The target is a TfoX N-terminal domain-containing protein from unclassified Armatimonadota, possibly just one domain of it: MPNDKAQIEAWMAQMNAHTPVRTRAMFGGHGFYAGDIFFALADDNHLYFKVDDSNRADFESHGMEPFVPWPGAAPMGYYPLPTAILNDPEELGVWMDAAIAVAEANKKPARPRKKKA

The starting antibody Fv, numbered sequentially along each chain, was: VH: EVQLVESGGGVVQPGRSLRLSCAASGFTSSYYFMHWVRQAPGKGLEWVAVIISSTGDKYYADSVKGRFTISRDNSKSTLYLQMNNLRAEDTAVYYCARLDFTSDEIDFPSAAQLDYWGQGTLVTVSS VL: QSVLTQPPSVSAAPGQKVTISCSGSSSNIGGGYVSWYQQLPGTAPKLLIYDNNQRPSGIPDRFSGSKSGTSATLGITGLQTGDEADYYCGTDDDSLNAVVFGGGTKLTVL

Predicted starting complex, target first:
Amino acid sequence: MPNDKAQIEAWMAQMNAHTPVRTRAMFGGHGFYAGDIFFALADDNHLYFKVDDSNRADFESHGMEPFVPWPGAAPMGYYPLPTAILNDPEELGVWMDAAIAVAEANKKPARPRKKKA
Amino acid sequence: EVQLVESGGGVVQPGRSLRLSCAASGFTSSYYFMHWVRQAPGKGLEWVAVIISSTGDKYYADSVKGRFTISRDNSKSTLYLQMNNLRAEDTAVYYCARLDFTSDEIDFPSAAQLDYWGQGTLVTVSS
Amino acid sequence: QSVLTQPPSVSAAPGQKVTISCSGSSSNIGGGYVSWYQQLPGTAPKLLIYDNNQRPSGIPDRFSGSKSGTSATLGITGLQTGDEADYYCGTDDDSLNAVVFGGGTKLTVL
């Protein structure tokens, strides 16, 4: 299902209350950026934040499992944002900063294209 | 060993229909965004349609909306383009192409990263 | 009706350098990533550059790409007669929800 425009606008408003965020849409999906840092995505009307070992426990403590973009795909380093966090502006800001830090630590200036077998 | 092979092209009169096929091998095509791109004789590339791997959702260029339908048959690893109410301006070589969706998560996938293309099939719409 | 603008042709001698420009807008190149395709005569397009400046395996480093603002550039050095082809830039456009291409540039090696 394509993401609902009104839902995207609401999430954008909530996140922009903490720090400037821009969004990029493609074929019903959305990516979210702080500056050049891609830290979150929306797919099928669910919002996911970037995760690594530094913040995974936070998401797992809320029962979240990693995003799998289609059947048989490997799990990605994104987890659903818990509703309780989304609805708490102070906590949302903390979790955004963590996701942005994770994404920034993994950003590369340029890379050779990876080949999939 | 990734291969895409288009078929079903031919000469048809305006207003008629034609169904193109794209046989995929060497990868699981249901895991990829699959595209149709066309090229009129002596002209540039024009994107036509996409089918999304995760949802099966479909998107079309404005020039073909309401007339063309993209679909796939996962059991046959085959992509289709049903073209109804064909017009002279639909005359083109039709390519199927695969979007490479990388798992490195550095950025949102680009829909213009078409890493494998078929050889194309010619559709001529002529009275 | 090309959303992205490329020069229709460029030419240079063997061994020389050429650049091919691609101009777009904030809804496509400005916010996204640019790919370049080489189409040799009578063949399907082939991915030449992705993610603005990355080369697929097998593409020599004399092909390069860059992006600045709403424009992208393909650079080709050490031109060979086998480089005679049409070159297309491509990207996604988030306002059109579509893939968009430039009109193509014919490279002649004289």

All structures and binding outcomes here came from computation, and none from experiment.

We began with VH I106P in CDR-H3, where isoleucine lay against the target's K108 (residues without VH or VL are the target's). Predicted binding was about the same, and the starting design remained our reference. The variant's pose was too uncertain to interpret.

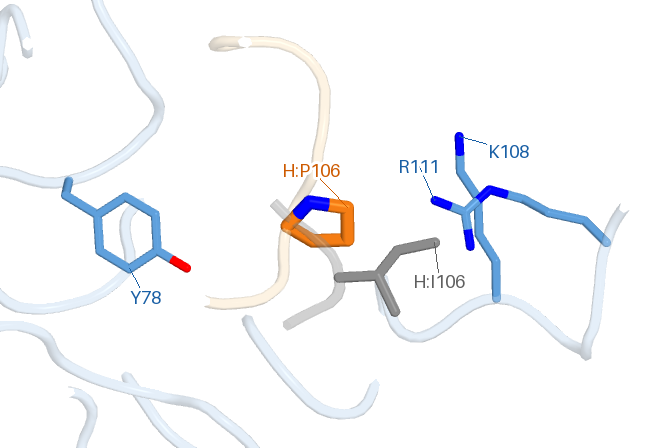
VH I106P near Y78, K108 and R111, with the old side chain gray, the new one orange and target residues blue. In every panel, a dashed line is a polar contact in that particular model; the discussion ignores those that don't recur across predictions.

Next came VH P109R in CDR-H3, with VL Y50I in the framework. The proline had no steady contact, and the tyrosine grazed R111 and P112. This pair was predicted to improve binding and became the reference. In a shifted pose, the arginine lay against Y33, formed a salt bridge with D36 and hydrogen-bonded to its backbone, while the isoleucine met R113. Engaging an acidic residue plausibly helped, though either change could have contributed.

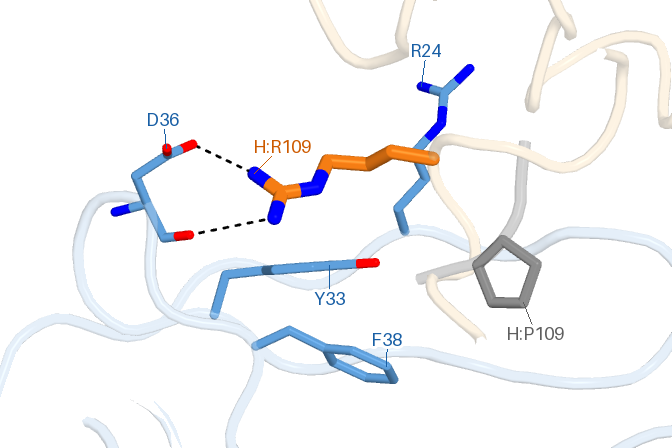
VH P109R with R24, Y33, D36 and F38, the old binder overlaid on the new pose.

We then combined VH A111Y with VL D92S in CDR-L3. The alanine touched M26, as did the aspartate, which also held R24 through a salt bridge and a backbone hydrogen bond. The result was a better predicted binder, and we kept both changes. Tyrosine covered M26 and F27, and serine still hydrogen-bonded to R24. Greater hydrophobic coverage may explain the gain, but the changes were not separated.

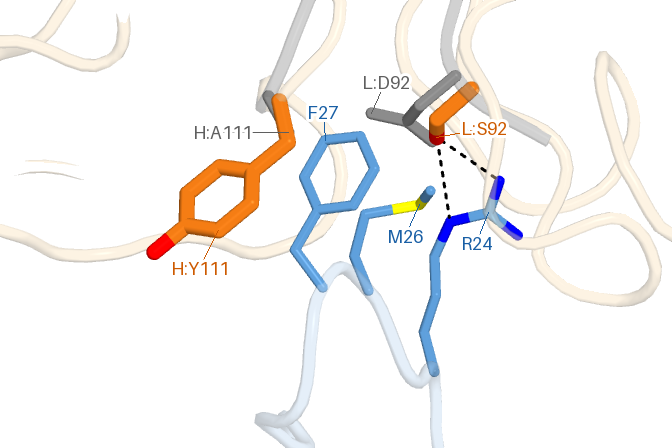
VL D92S and VH A111Y beside R24, M26 and F27.

VH D107L came with VL G32A. The aspartate hydrogen-bonded to Y33 and rested on F38, while the glycine only brushed R24. The variant was predicted to bind worse. Alanine added little, and leucine, which cannot accept that hydrogen bond, found no steady contact, a likely source of the loss.

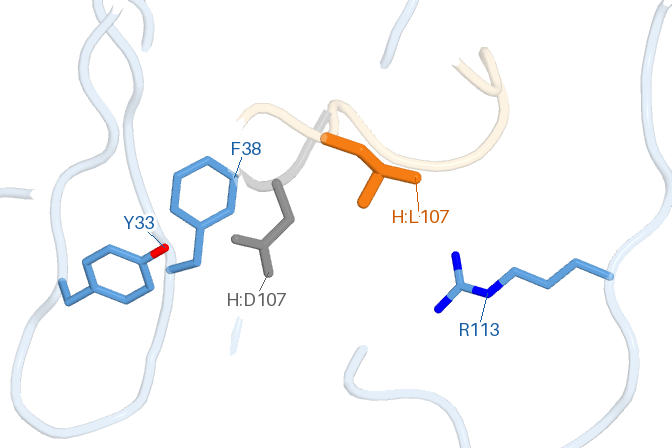
VH D107L with Y33, F38 and R113.

What about VH D100Y and VH F101I? The aspartate skimmed R113 and K114, and the phenylalanine leaned on W70. Predicted binding hardly moved, so the reference stood. Tyrosine gained packing and a backbone hydrogen bond at R113, while isoleucine nearly lost W70, so the effects may have cancelled.

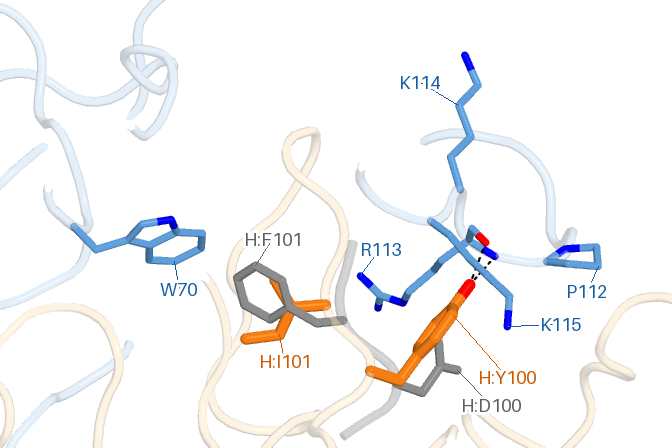
VH D100Y and VH F101I with W70 and target residues P112 to K115.

VH Y59L and VL D94Y replaced a CDR-H2 tyrosine, which packed against F27 and hydrogen-bonded to its backbone, and an aspartate salt-bridged to R24. Together they were predicted to impair binding greatly. No reliable pose emerged, but the leucine lacked the hydroxyl and the new tyrosine lacked the charge for those polar contacts.

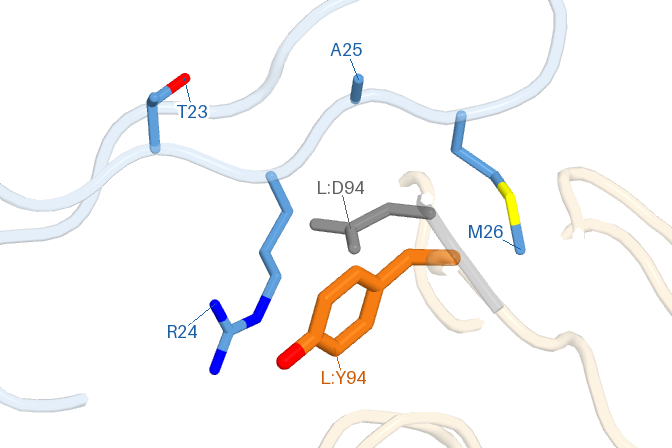
VL D94Y beside T23, R24, A25 and M26.

Within CDR-L3, we tried VL D93W and VL N97M. The aspartate grazed R24 and M26, and the asparagine touched F27 and hydrogen-bonded to its backbone. This was a far poorer predicted binder. Its pose was also uncertain, so the added bulk and the loss of the asparagine's amide were only possible explanations.

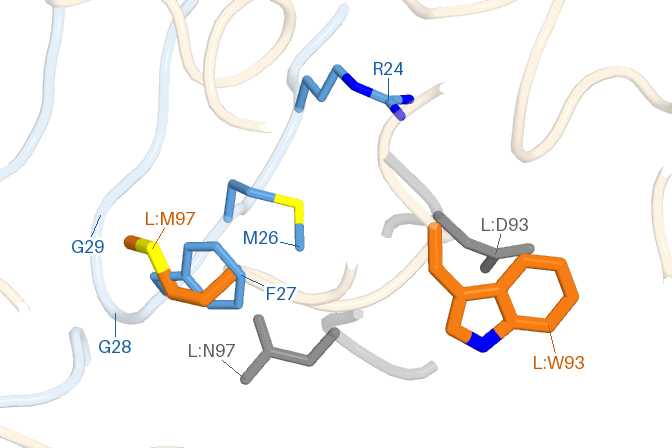
VL N97M and VL D93W overlaid on the earlier pose, with R24 and target residues M26 to G29.

VH F33V and VL S27I altered the first CDR of each chain. The phenylalanine sat against F27, and the serine's backbone hydrogen-bonded to R24. These changes were expected to hurt badly. The backbone bond survived, but valine lost F27, suggesting that the aromatic ring mattered, although the isoleucine may have shared the blame.

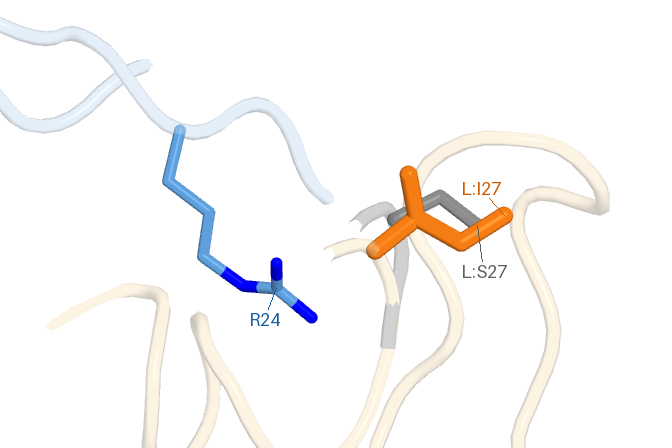
VL S27I beside R24.

VH Y111L, on its own, replaced the tyrosine covering M26 and F27. It was predicted to bind far better and became the reference. Leucine touched the same residues, and the gain came even though VH R109 lost its salt bridge to D36. A flexible aliphatic side chain probably fitted this hydrophobic patch better than a large ring.

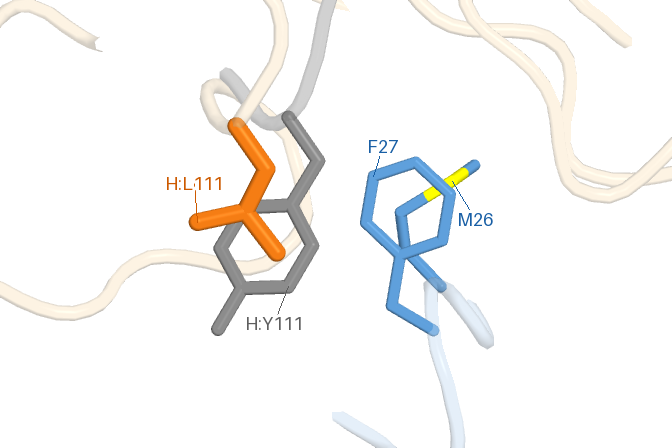
VH Y111L against M26 and F27.

VH L111V then shortened that leucine on M26 and F27. This was expected to hurt, and leucine stayed. Valine retained both partners, though VH D100 lost its salt bridge to R113. Perhaps the shorter, beta-branched side chain filled the space less well, leaving leucine as the best-fitting size.

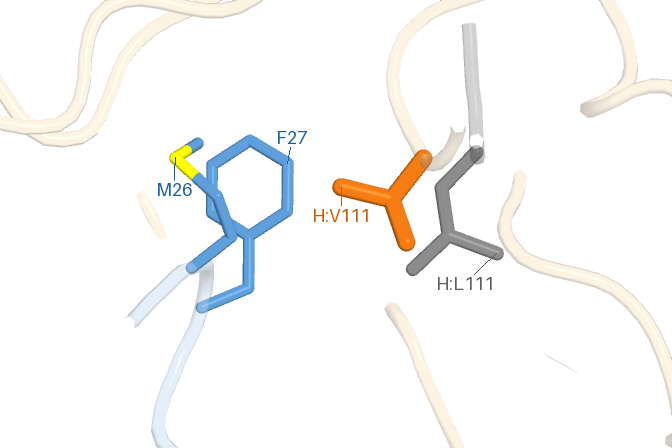
VH L111V against M26 and F27.

We next paired VL D51Q, at an aspartate that barely reached R111, with VL N97L, at the asparagine bonded to the F27 backbone. The pair was predicted to impair binding. Glutamine merely brushed A110, while leucine packed against A25 instead of F27. Losing the asparagine's hydrogen bond was a likely cost.

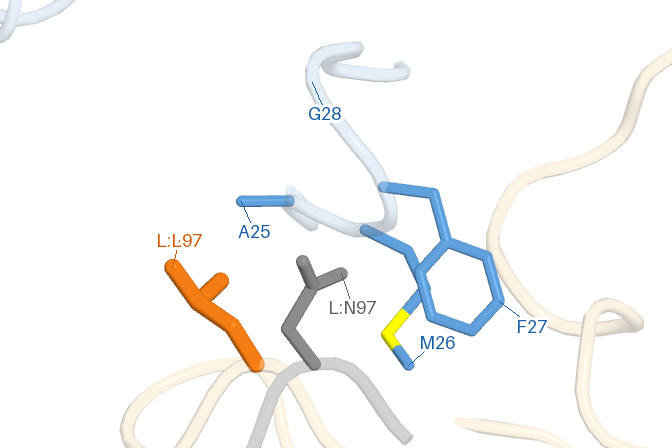
VL N97L with A25, M26, F27 and G28.

VH I106Y came with VL N28E. By now the isoleucine rested on P69, W70 and M76, while the asparagine grazed R24. The variant was a poorer predicted binder. Tyrosine reached L41, D43, F67 and M76 and hydrogen-bonded to D43, while glutamate stayed peripheral. Leaving P69 and W70 may have cost something, as may losing the VH D100 bridge to R113, but the contacts gave no clear answer.

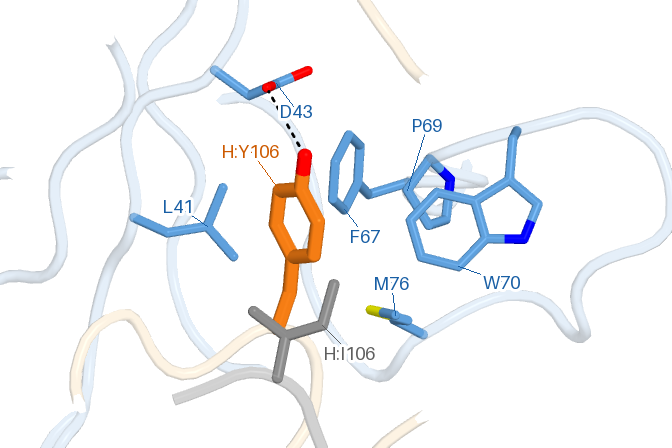
VH I106Y among L41, D43, F67, P69, W70 and M76.

VL S27I returned, now with VL D93E. The serine's backbone bonded to R24, and the aspartate skimmed R24 and M26. The variant was predicted to bind much worse. Both positions kept their contacts, but R24 lost its salt bridge with VL D94 and its hydrogen bond to the VH F108 backbone. Both variants carrying VL S27I had fared badly, which cast suspicion on it without isolating it.

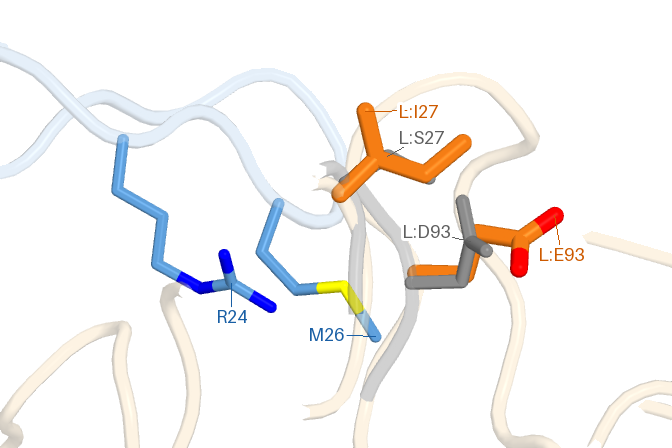
VL D93E and VL S27I with R24 and M26.

Then came VH M34D in CDR-H1 and VH I52P in CDR-H2. The methionine had no steady target contact, and the isoleucine touched F27. The combination was expected to help and became the reference. The aspartate made no steady contact and the proline only grazed F27, but the pose shifted, letting VH S30 pack against P69 and hydrogen-bond with W70 and A74. The benefit was probably indirect, perhaps through loop shape.

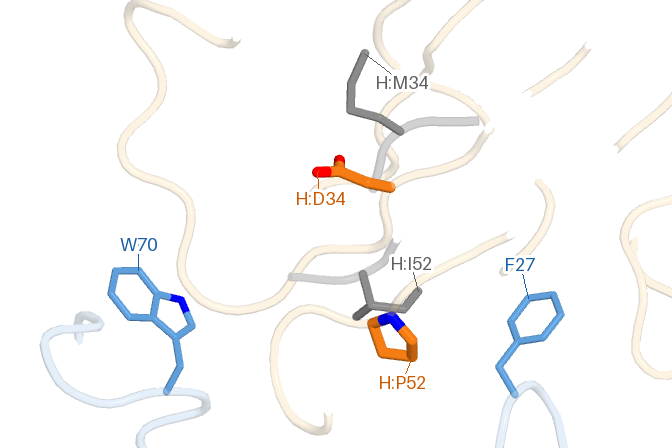
VH I52P and VH M34D with F27 and W70.

VH S54G was paired with VH D104E. The serine hydrogen-bonded to D43 and touched P69, whereas the aspartate barely met R113. A large drop in binding was predicted. Glycine only brushed W70 and glutamate M76, and VH S30 lost its new contacts. The serine's hydroxyl may have helped hold that arrangement.

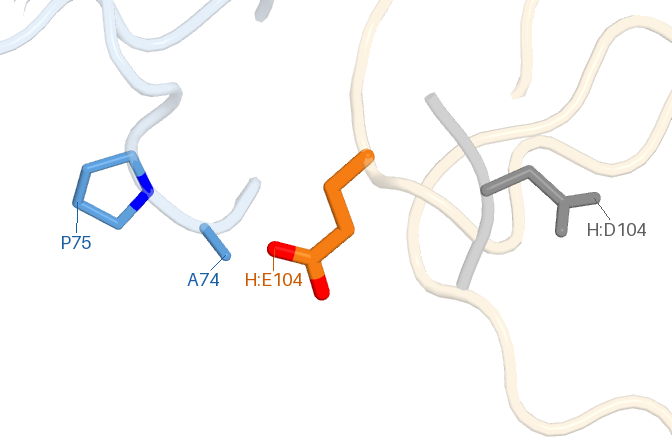
VH D104E near A74 and P75, the old binder overlaid on the new pose.

We also tried VH F108L with VL N97Y. The phenylalanine lay across G29, H30, G31 and F38, its backbone bonded to Y33, and the asparagine held the F27 backbone. This variant was a much poorer predicted binder. Leucine kept those partners, but tyrosine lost the hydrogen bond, and VH H35 left F27. Weakened recognition of F27 was a plausible cause.

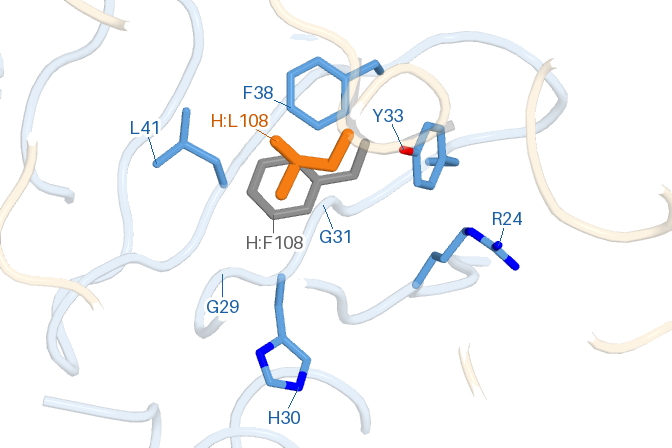
VH F108L with R24, G29, H30, G31, Y33, F38 and L41.

VH F108L was also combined with VH S29D, replacing the ring over G29 to G31 and F38, and a serine that grazed W70. These changes were predicted to impair binding severely. Aspartate found no steady partner, leucine lost G31 and the Y33 bond, and VH D107 lost its own bond to Y33. A flat ring probably suited this glycine-rich surface better, though VH F108L was never tested alone.

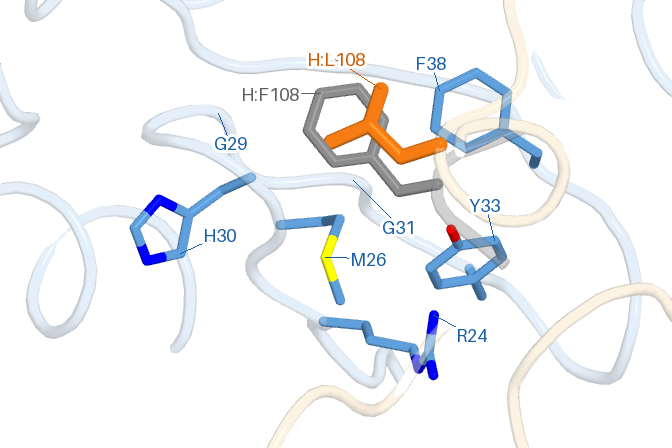
VH F108L with R24, M26, G29, H30, G31, Y33 and F38.

The best design carried VH M34D, I52P, P109R and A111L, with VL Y50I and D92S. It had a confidently modelled interface and was predicted to bind far better than the start: VH: EVQLVESGGGVVQPGRSLRLSCAASGFTSSYYFDHWVRQAPGKGLEWVAVIPSSTGDKYYADSVKGRFTISRDNSKSTLYLQMNNLRAEDTAVYYCARLDFTSDEIDFRSLAQLDYWGQGTLVTVSS VL: QSVLTQPPSVSAAPGQKVTISCSGSSSNIGGGYVSWYQQLPGTAPKLLIIDNNQRPSGIPDRFSGSKSGTSATLGITGLQTGDEADYYCGTSDDSLNAVVFGGGTKLTVL

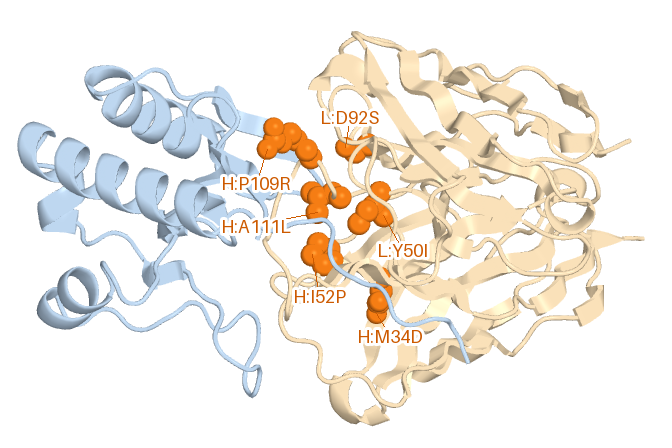
The final complex, with the target pale blue, the binder pale orange and the changed side chains as orange spheres.

So what did this target want? The predictions favored enclosing F27 with VH F33, H35, W47, V50 and Y59 and VL V99, with VL N97 bonding to its backbone. Against M26 and F27, they preferred leucine at VH 111 to tyrosine or valine, the clearest lesson because it came from single changes. They also favored an aromatic VH F108 over G29 to G31, and a hydrophobic VH I106, which ended up among F38, L41, M76 and Y78.

Around that core, the predictions favored matched polar partners: VH D107 for Y33, VH R109 for D36, VH E105 for K50, VH S54 for D43, and VL S92 and D94 for R24. With the caution that paired changes blur responsibility, they argued against shrinking VH F33 or F108, putting isoleucine at VL 27, or trading the polar groups of VH S54, Y59 and D107 or VL D94 and N97 for side chains unable to make the same bonds.